Shaping a nanobody against a Pseudonocardia protein

The target, a polyketide cyclase / dehydrase and lipid transport protein from Pseudonocardia, is: MPTVRTEIDVDAPPEIVWQLITAPDGRDWDPFFARIAGTLEPGERLDVALCATYGGMRFRPRVDVADAPHELVWTGRFLIPGLVDGRHGFRLTRRAGGGTHLEHREEFRGLLVPLAGRVVRDAGAGFAAFNSALKARAEHPDTAPATA

The starting binder, a 125-residue nanobody, is: QVQLVESGGGSVQAGGSLRLSCAASGKLYRFVVVGWFRQAPGKEREGVAALYPLFGLTYYADSVKGRFTVSLDNAKNTVYLQMNSLKPEDTALYYCAATNNMDARPFRPGDYDYWGQGTQVTVSA

The site combines a target loop spanning G55 to P61, an oily patch around F78 and L79, and a helix carrying L115 to V119. Arginines dot the surface. Every structure and outcome here comes from computer prediction, not experiment. Mutations are always in the binder, numbered sequentially rather than by an antibody scheme, and each candidate is compared with the working design, the best so far.

Binder V33, in CDR1, makes no steady target contact. After V33G, does the nanobody bind more or less avidly? Apparently neither; predicted binding is about unchanged. Glycine makes no contact either, though binder N101 now rests against target R58 and binder M102 gains a backbone hydrogen bond to target L79. We keep valine.

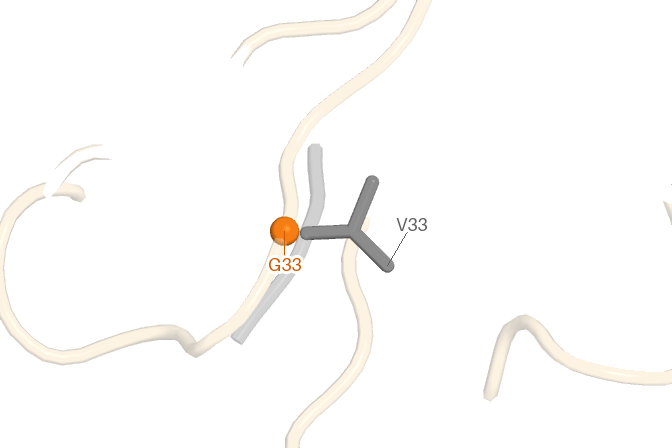
V33G, with no target residue near enough to draw; close-ups show old side chains gray, new ones orange and target residues blue. Dashes in these pictures mark polar contacts in a single prediction; the description keeps to bonds found in a majority of the models.

Binder Y29 has no steady partner, F55 in CDR2 covers target F78, V84, L112 and A116, and N100 in CDR3 hydrogen-bonds to target G56 and R58. How does Y29F/F55D/N100Q affect the bound state? It is greatly destabilised in the model, with no reliable placement. Putting a charge into an oily patch is one plausible cause.

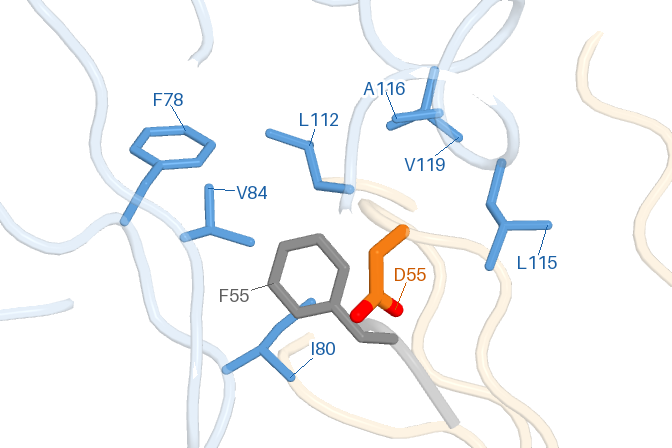
F55D beside target F78, V84, L112 and A116.

Besides F55 and N100, consider binder T99, which grazes target R58, and M102, which lies against target M57, R58, F59 and F78. True or false: F55W/T99Q/N100E/M102W weakens binding? True, and by far, the model predicts. No dependable complex emerges; four larger side chains may overcrowd the site.

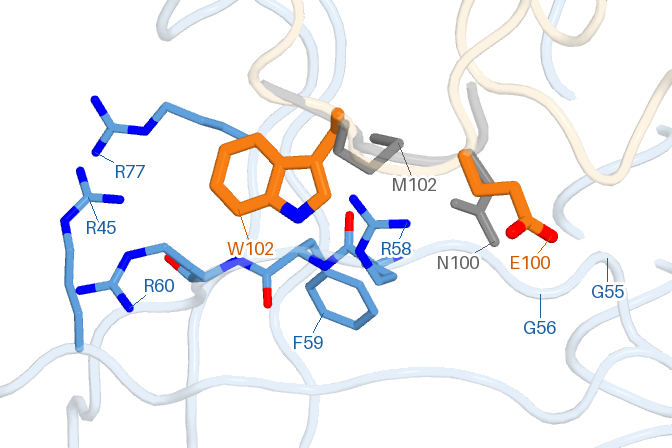
M102W and N100E laid onto the earlier pose, near target G56, R58, F59 and R60.

Binder L54, in CDR2, leans on target V119. Would you expect L54I to loosen the hold? Yes, the predicted hold loosens, and the pose becomes uncertain. Isoleucine is equally oily but branches nearer the backbone, so shape may matter here.

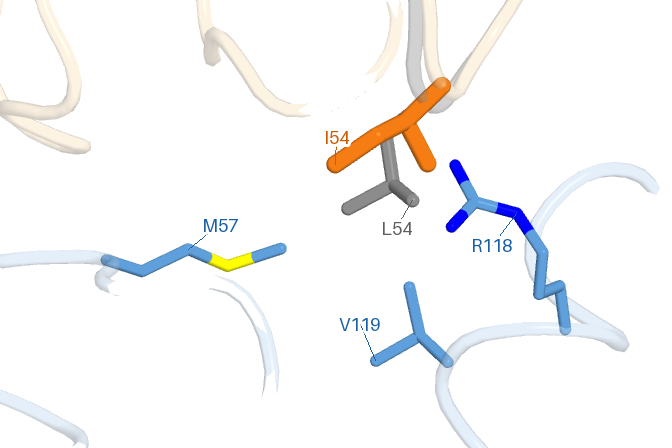
L54I near target M57, R118 and V119.

Binder R30 forms a salt bridge with target D122, and L57 touches target F78 and L112. What is the expected outcome of R30Y/L57Y/T99D/M102L, which also revisits the residues beside target R58? Probably much diminished binding. Without a trustworthy structure, we cannot single out a cause.

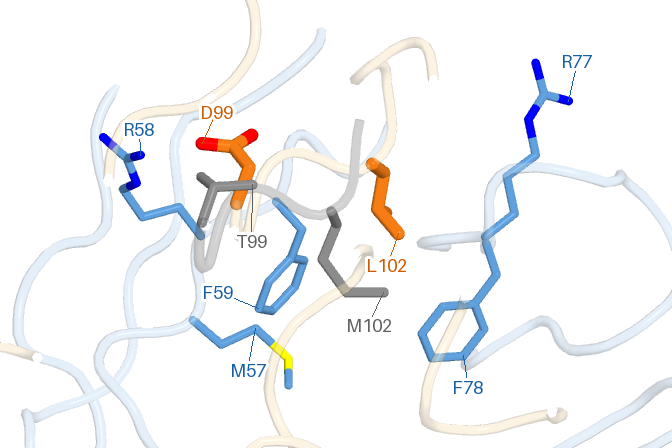
M102L and T99D near target M57, R58, F59 and F78.

Binder D103 only brushes target R60. Where does Y29L/R30N/M102L/D103E land, changing it along with the free Y29, the salt-bridging R30 and the packed M102? Above the working design in predicted binding, so it takes over. Binder E103 forms salt bridges with target R45 and R77 and a hydrogen bond to the R60 backbone. Binder L102 sits on target M57 and F59, with backbone bonds to R58 and L79. Glutamate's extra reach may outweigh the lost bridge to target D122, though all four mutations share the result.

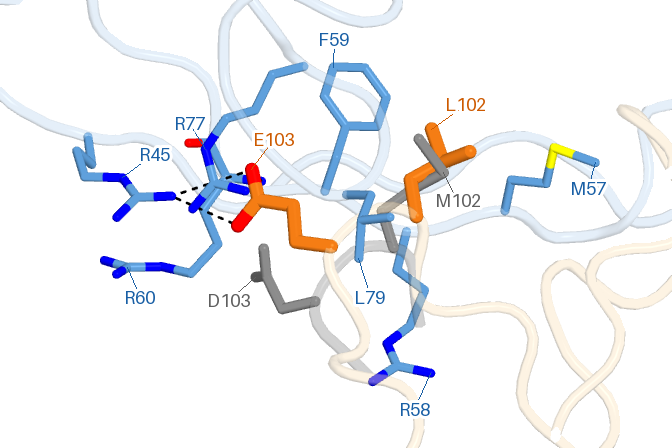
M102L and D103E among target R45, M57, F59, R60 and R77.

Binder L57 rests on target F78 and L112, while N100 and L102 grip the loop around target R58. After L57F/N100L/L102F, is binding more or less avid? Far less, the prediction suggests, and no convincing pose remains. Leucine lacks asparagine's hydrogen-bonding side chain, and two added rings may crowd the interface.

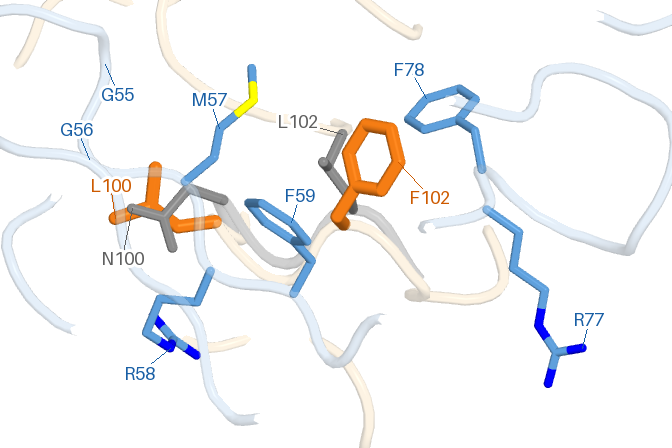
L102F and N100L near target G56, M57, R58 and F59.

What does L102F alone, replacing the leucine on target M57 and F59, do to the bound state? It is predicted to be destabilised. The ring reaches target F78, but its residue loses the backbone bond to L79. Binder V32, Y52 and L57 all lose contact with target F78, so the ring probably displaces useful neighbours.

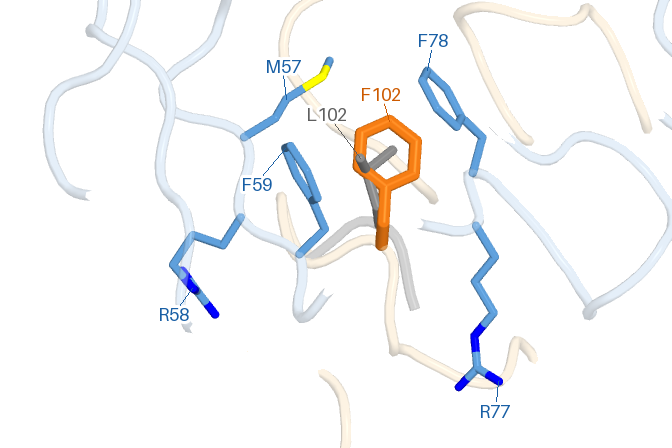
L102F beside target M57, F59 and F78.

Binder V34 has no steady contact, N101 lies against target R58, and R105 skims target L79. True or false: V34I/N101D/R105L weakens binding? False; predicted binding improves, and we carry all three forward. Binder I34 still has no partner, D101 just grazes target R58, and L105 lightly meets target L79 and I80. These contacts explain little, but a more negative CDR3 plausibly suits the target's arginines.

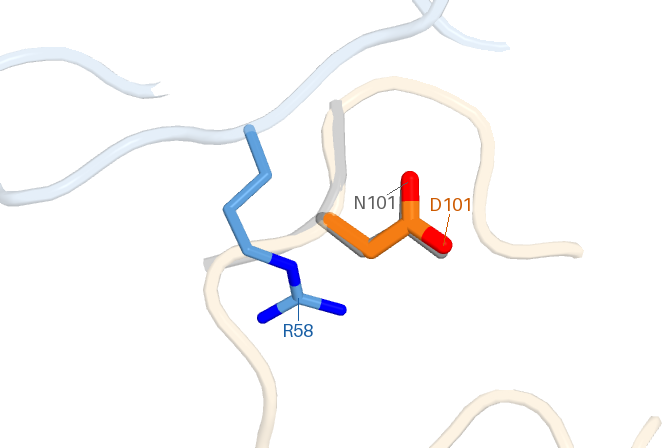
N101D beside target R58.

Binder V32 touches target M57 and F78, and L102 touches M57 and F59; binder T99 and A104 skim target R58 and L79, respectively. Would V32Y/T99D/L102F/A104S loosen the hold? Yes, greatly, in the prediction. Binder Y32 gains a hydrogen bond to the backbone of target L79, and D99 a salt bridge to target R58. Yet binder Y52 and L57 again leave target F78, suggesting that new bonds cannot compensate for disturbed packing.

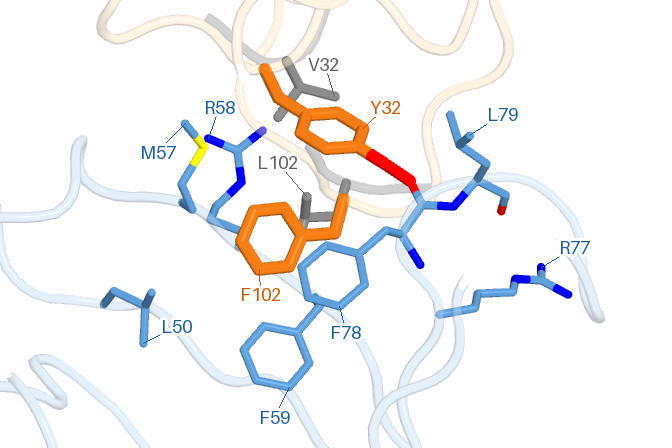
L102F and V32Y near target M57, F59, F78 and L79.

Binder F55 now covers target F78, V84, L112, L115 and A116. What do we expect from F55I? Probably unchanged binding, so phenylalanine stays. Isoleucine keeps target F78, L115 and A116, hinting that an oily side chain suffices without a ring.

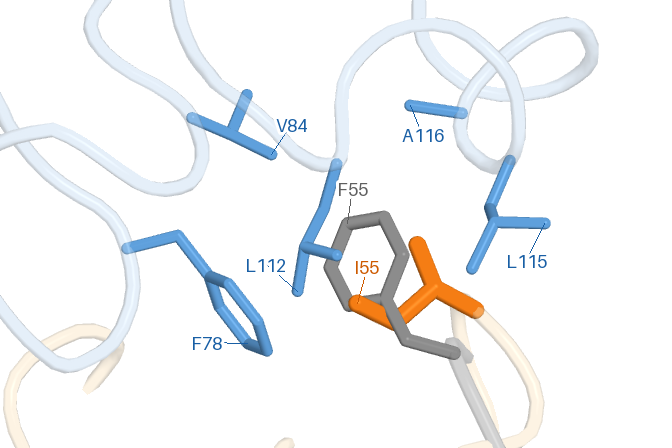
F55I against target F78, V84, L112, L115 and A116.

Binder E103 bridges target R45 and R77. Where does E103N land against the working design? Far below it in predicted binding. Asparagine bonds to the backbone of target R77 but forms no salt bridge, presumably because it lacks both charge and reach.

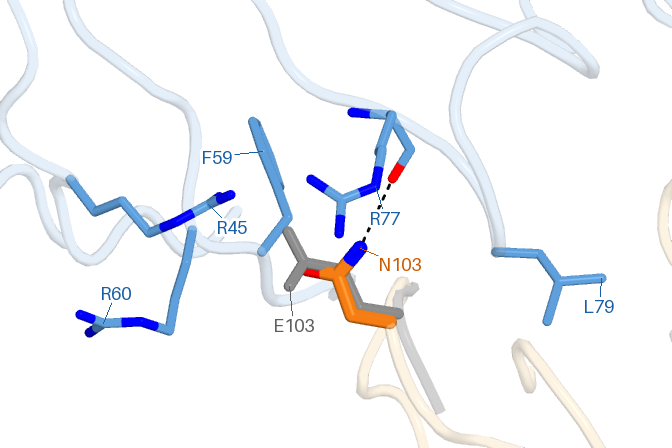
E103N near target R45, R60 and R77.

Binder V32 and L57 flank target F78, while Y59 and L105 brush target L79. After V32P/L57M/Y59F/L105I, is binding more or less avid? Less, according to the model. Binder M57 keeps leucine's partners and I105 still skims target L79, but binder P32 loses target F78 and binder F59 has no steady contact. Thinner coverage of the oily patch may be responsible.

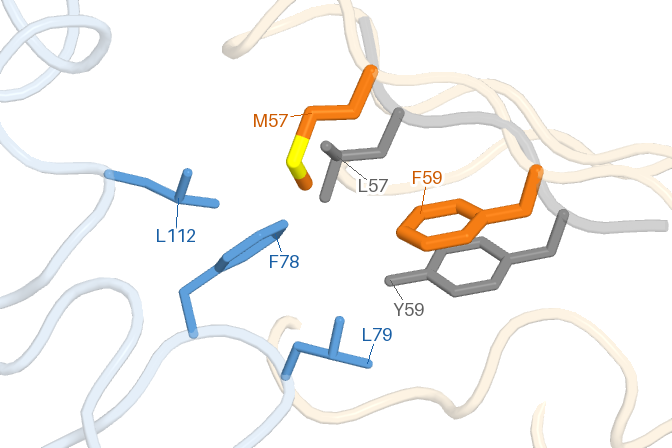
L57M and Y59F near target F78, L79 and L112.

Binder V33 still has no steady partner. How does V33G affect the bound state of the present working design? It is predicted to be stabilised, and we adopt it. Glycine has no partner either, but binder D101 settles against target R58. The effect seems indirect and, given the earlier neutral result, dependent on the surrounding sequence.

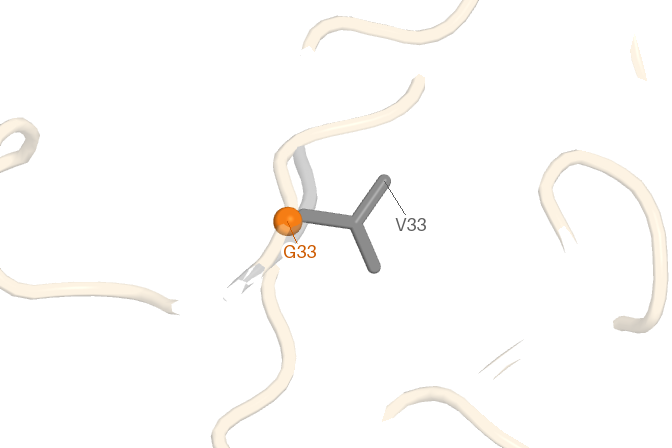
V33G, with no target residue close enough to show.

Binder Y52 lies on target F78 and L79, F55 covers the oily patch, and N100 meets target G56 and R58. True or false: Y52W/F55Y/N100D weakens binding? True; predicted binding falls sharply, leaving no credible pose. Added bulk or polarity on the patch could be responsible, as could the new charge.

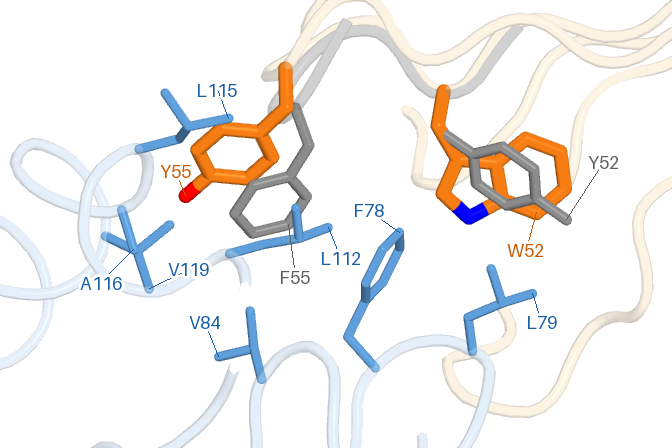
F55Y and Y52W laid onto the earlier pose, near target F78, L79, V84 and L112.

Binder E103 now pairs with target R45, R60 and R77. Would E103D loosen the hold? Yes, the modelled hold is much looser. Aspartate keeps the charge but bridges only target R60, so being one carbon shorter apparently puts the other arginines out of reach.

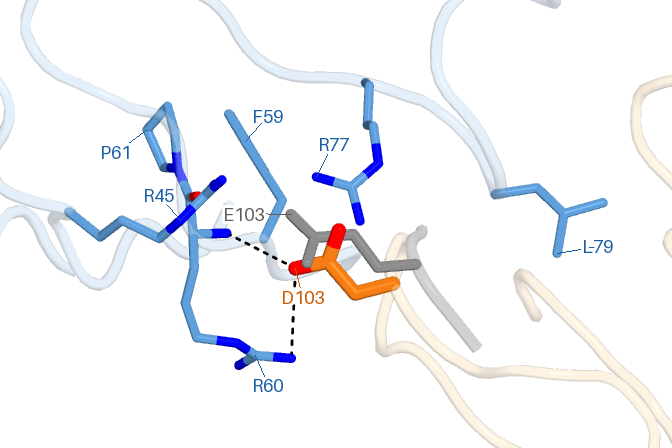
E103D near target R45, R60 and R77.

Binder G33 has no partner, L54 meets target V119, D101 now bridges target R58 and R60, and E103 holds its three arginines. What should we expect from G33V/L54Q/D101N/E103D? Probably far weaker binding, as computed, with no settled placement. E103D was costly alone and may account for much of this.

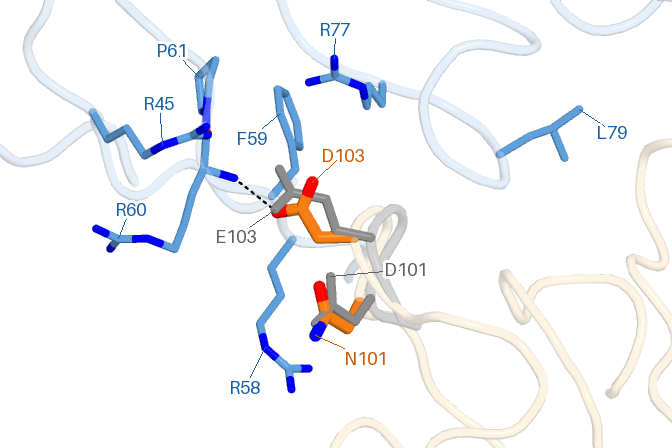
E103D and D101N near target R45, R58, R60 and R77.

Binder F55 and Y59 cover oily target residues, E103 holds its arginines, and D113 bridges target R58. Where does F55S/Y59S/E103N/D113G land? Far below the working design in predicted binding, and without a reliable pose. Removing oily surface and two charges probably undermines both halves of the interface.

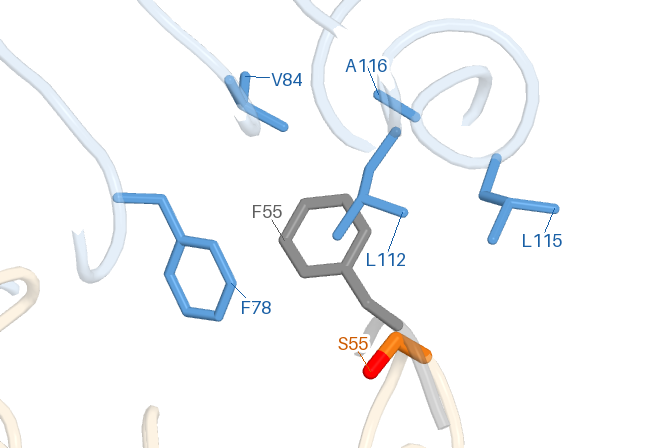
F55S laid onto the earlier pose, near target F78, V84, L112, L115 and A116.

The best design overall carries Y29L/R30N/V33G/V34I/N101D/M102L/D103E/R105L. It is predicted to bind far better than the start, with moderate confidence in its interface: QVQLVESGGGSVQAGGSLRLSCAASGKLLNFVGIGWFRQAPGKEREGVAALYPLFGLTYYADSVKGRFTVSLDNAKNTVYLQMNSLKPEDTALYYCAATNDLEALPFRPGDYDYWGQGTQVTVSA

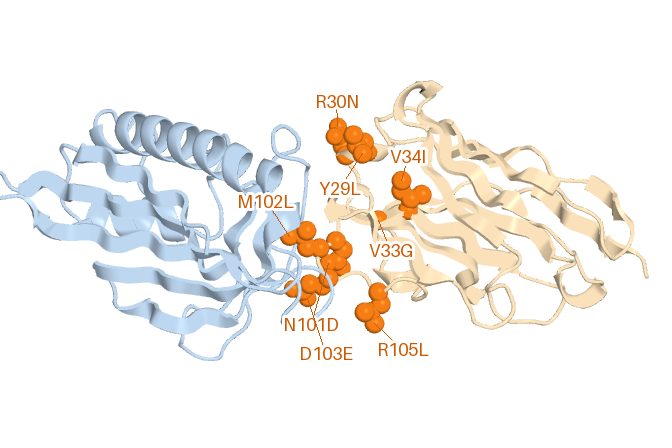
The final complex, target pale blue and binder pale orange, with side chains that differ from the start as orange spheres.

So what does this target want? The predictions favor acidic side chains facing its arginines. The clearest case is glutamate at binder position 103, reaching target R45, R60 and R77, where aspartate and asparagine fall well short. Binder D101 and D113 add salt bridges to target R58, while binder N100 and L102 hold that loop through backbone hydrogen bonds. Position 102 prefers leucine to phenylalanine, and glycine at 33 helps in the improved sequence.

The predictions also favor oily coverage of target F78, L79 and the nearby helix by binder V32, Y52, L54, F55, L57 and Y59. Position 55 tolerates isoleucine, whereas position 54 does not. They argue against shortening or neutralising binder E103 and against bulk that pushes neighbours off target F78. Polar replacements on the oily patch and changes at binder N100 also look risky, although these were only tried alongside other mutations.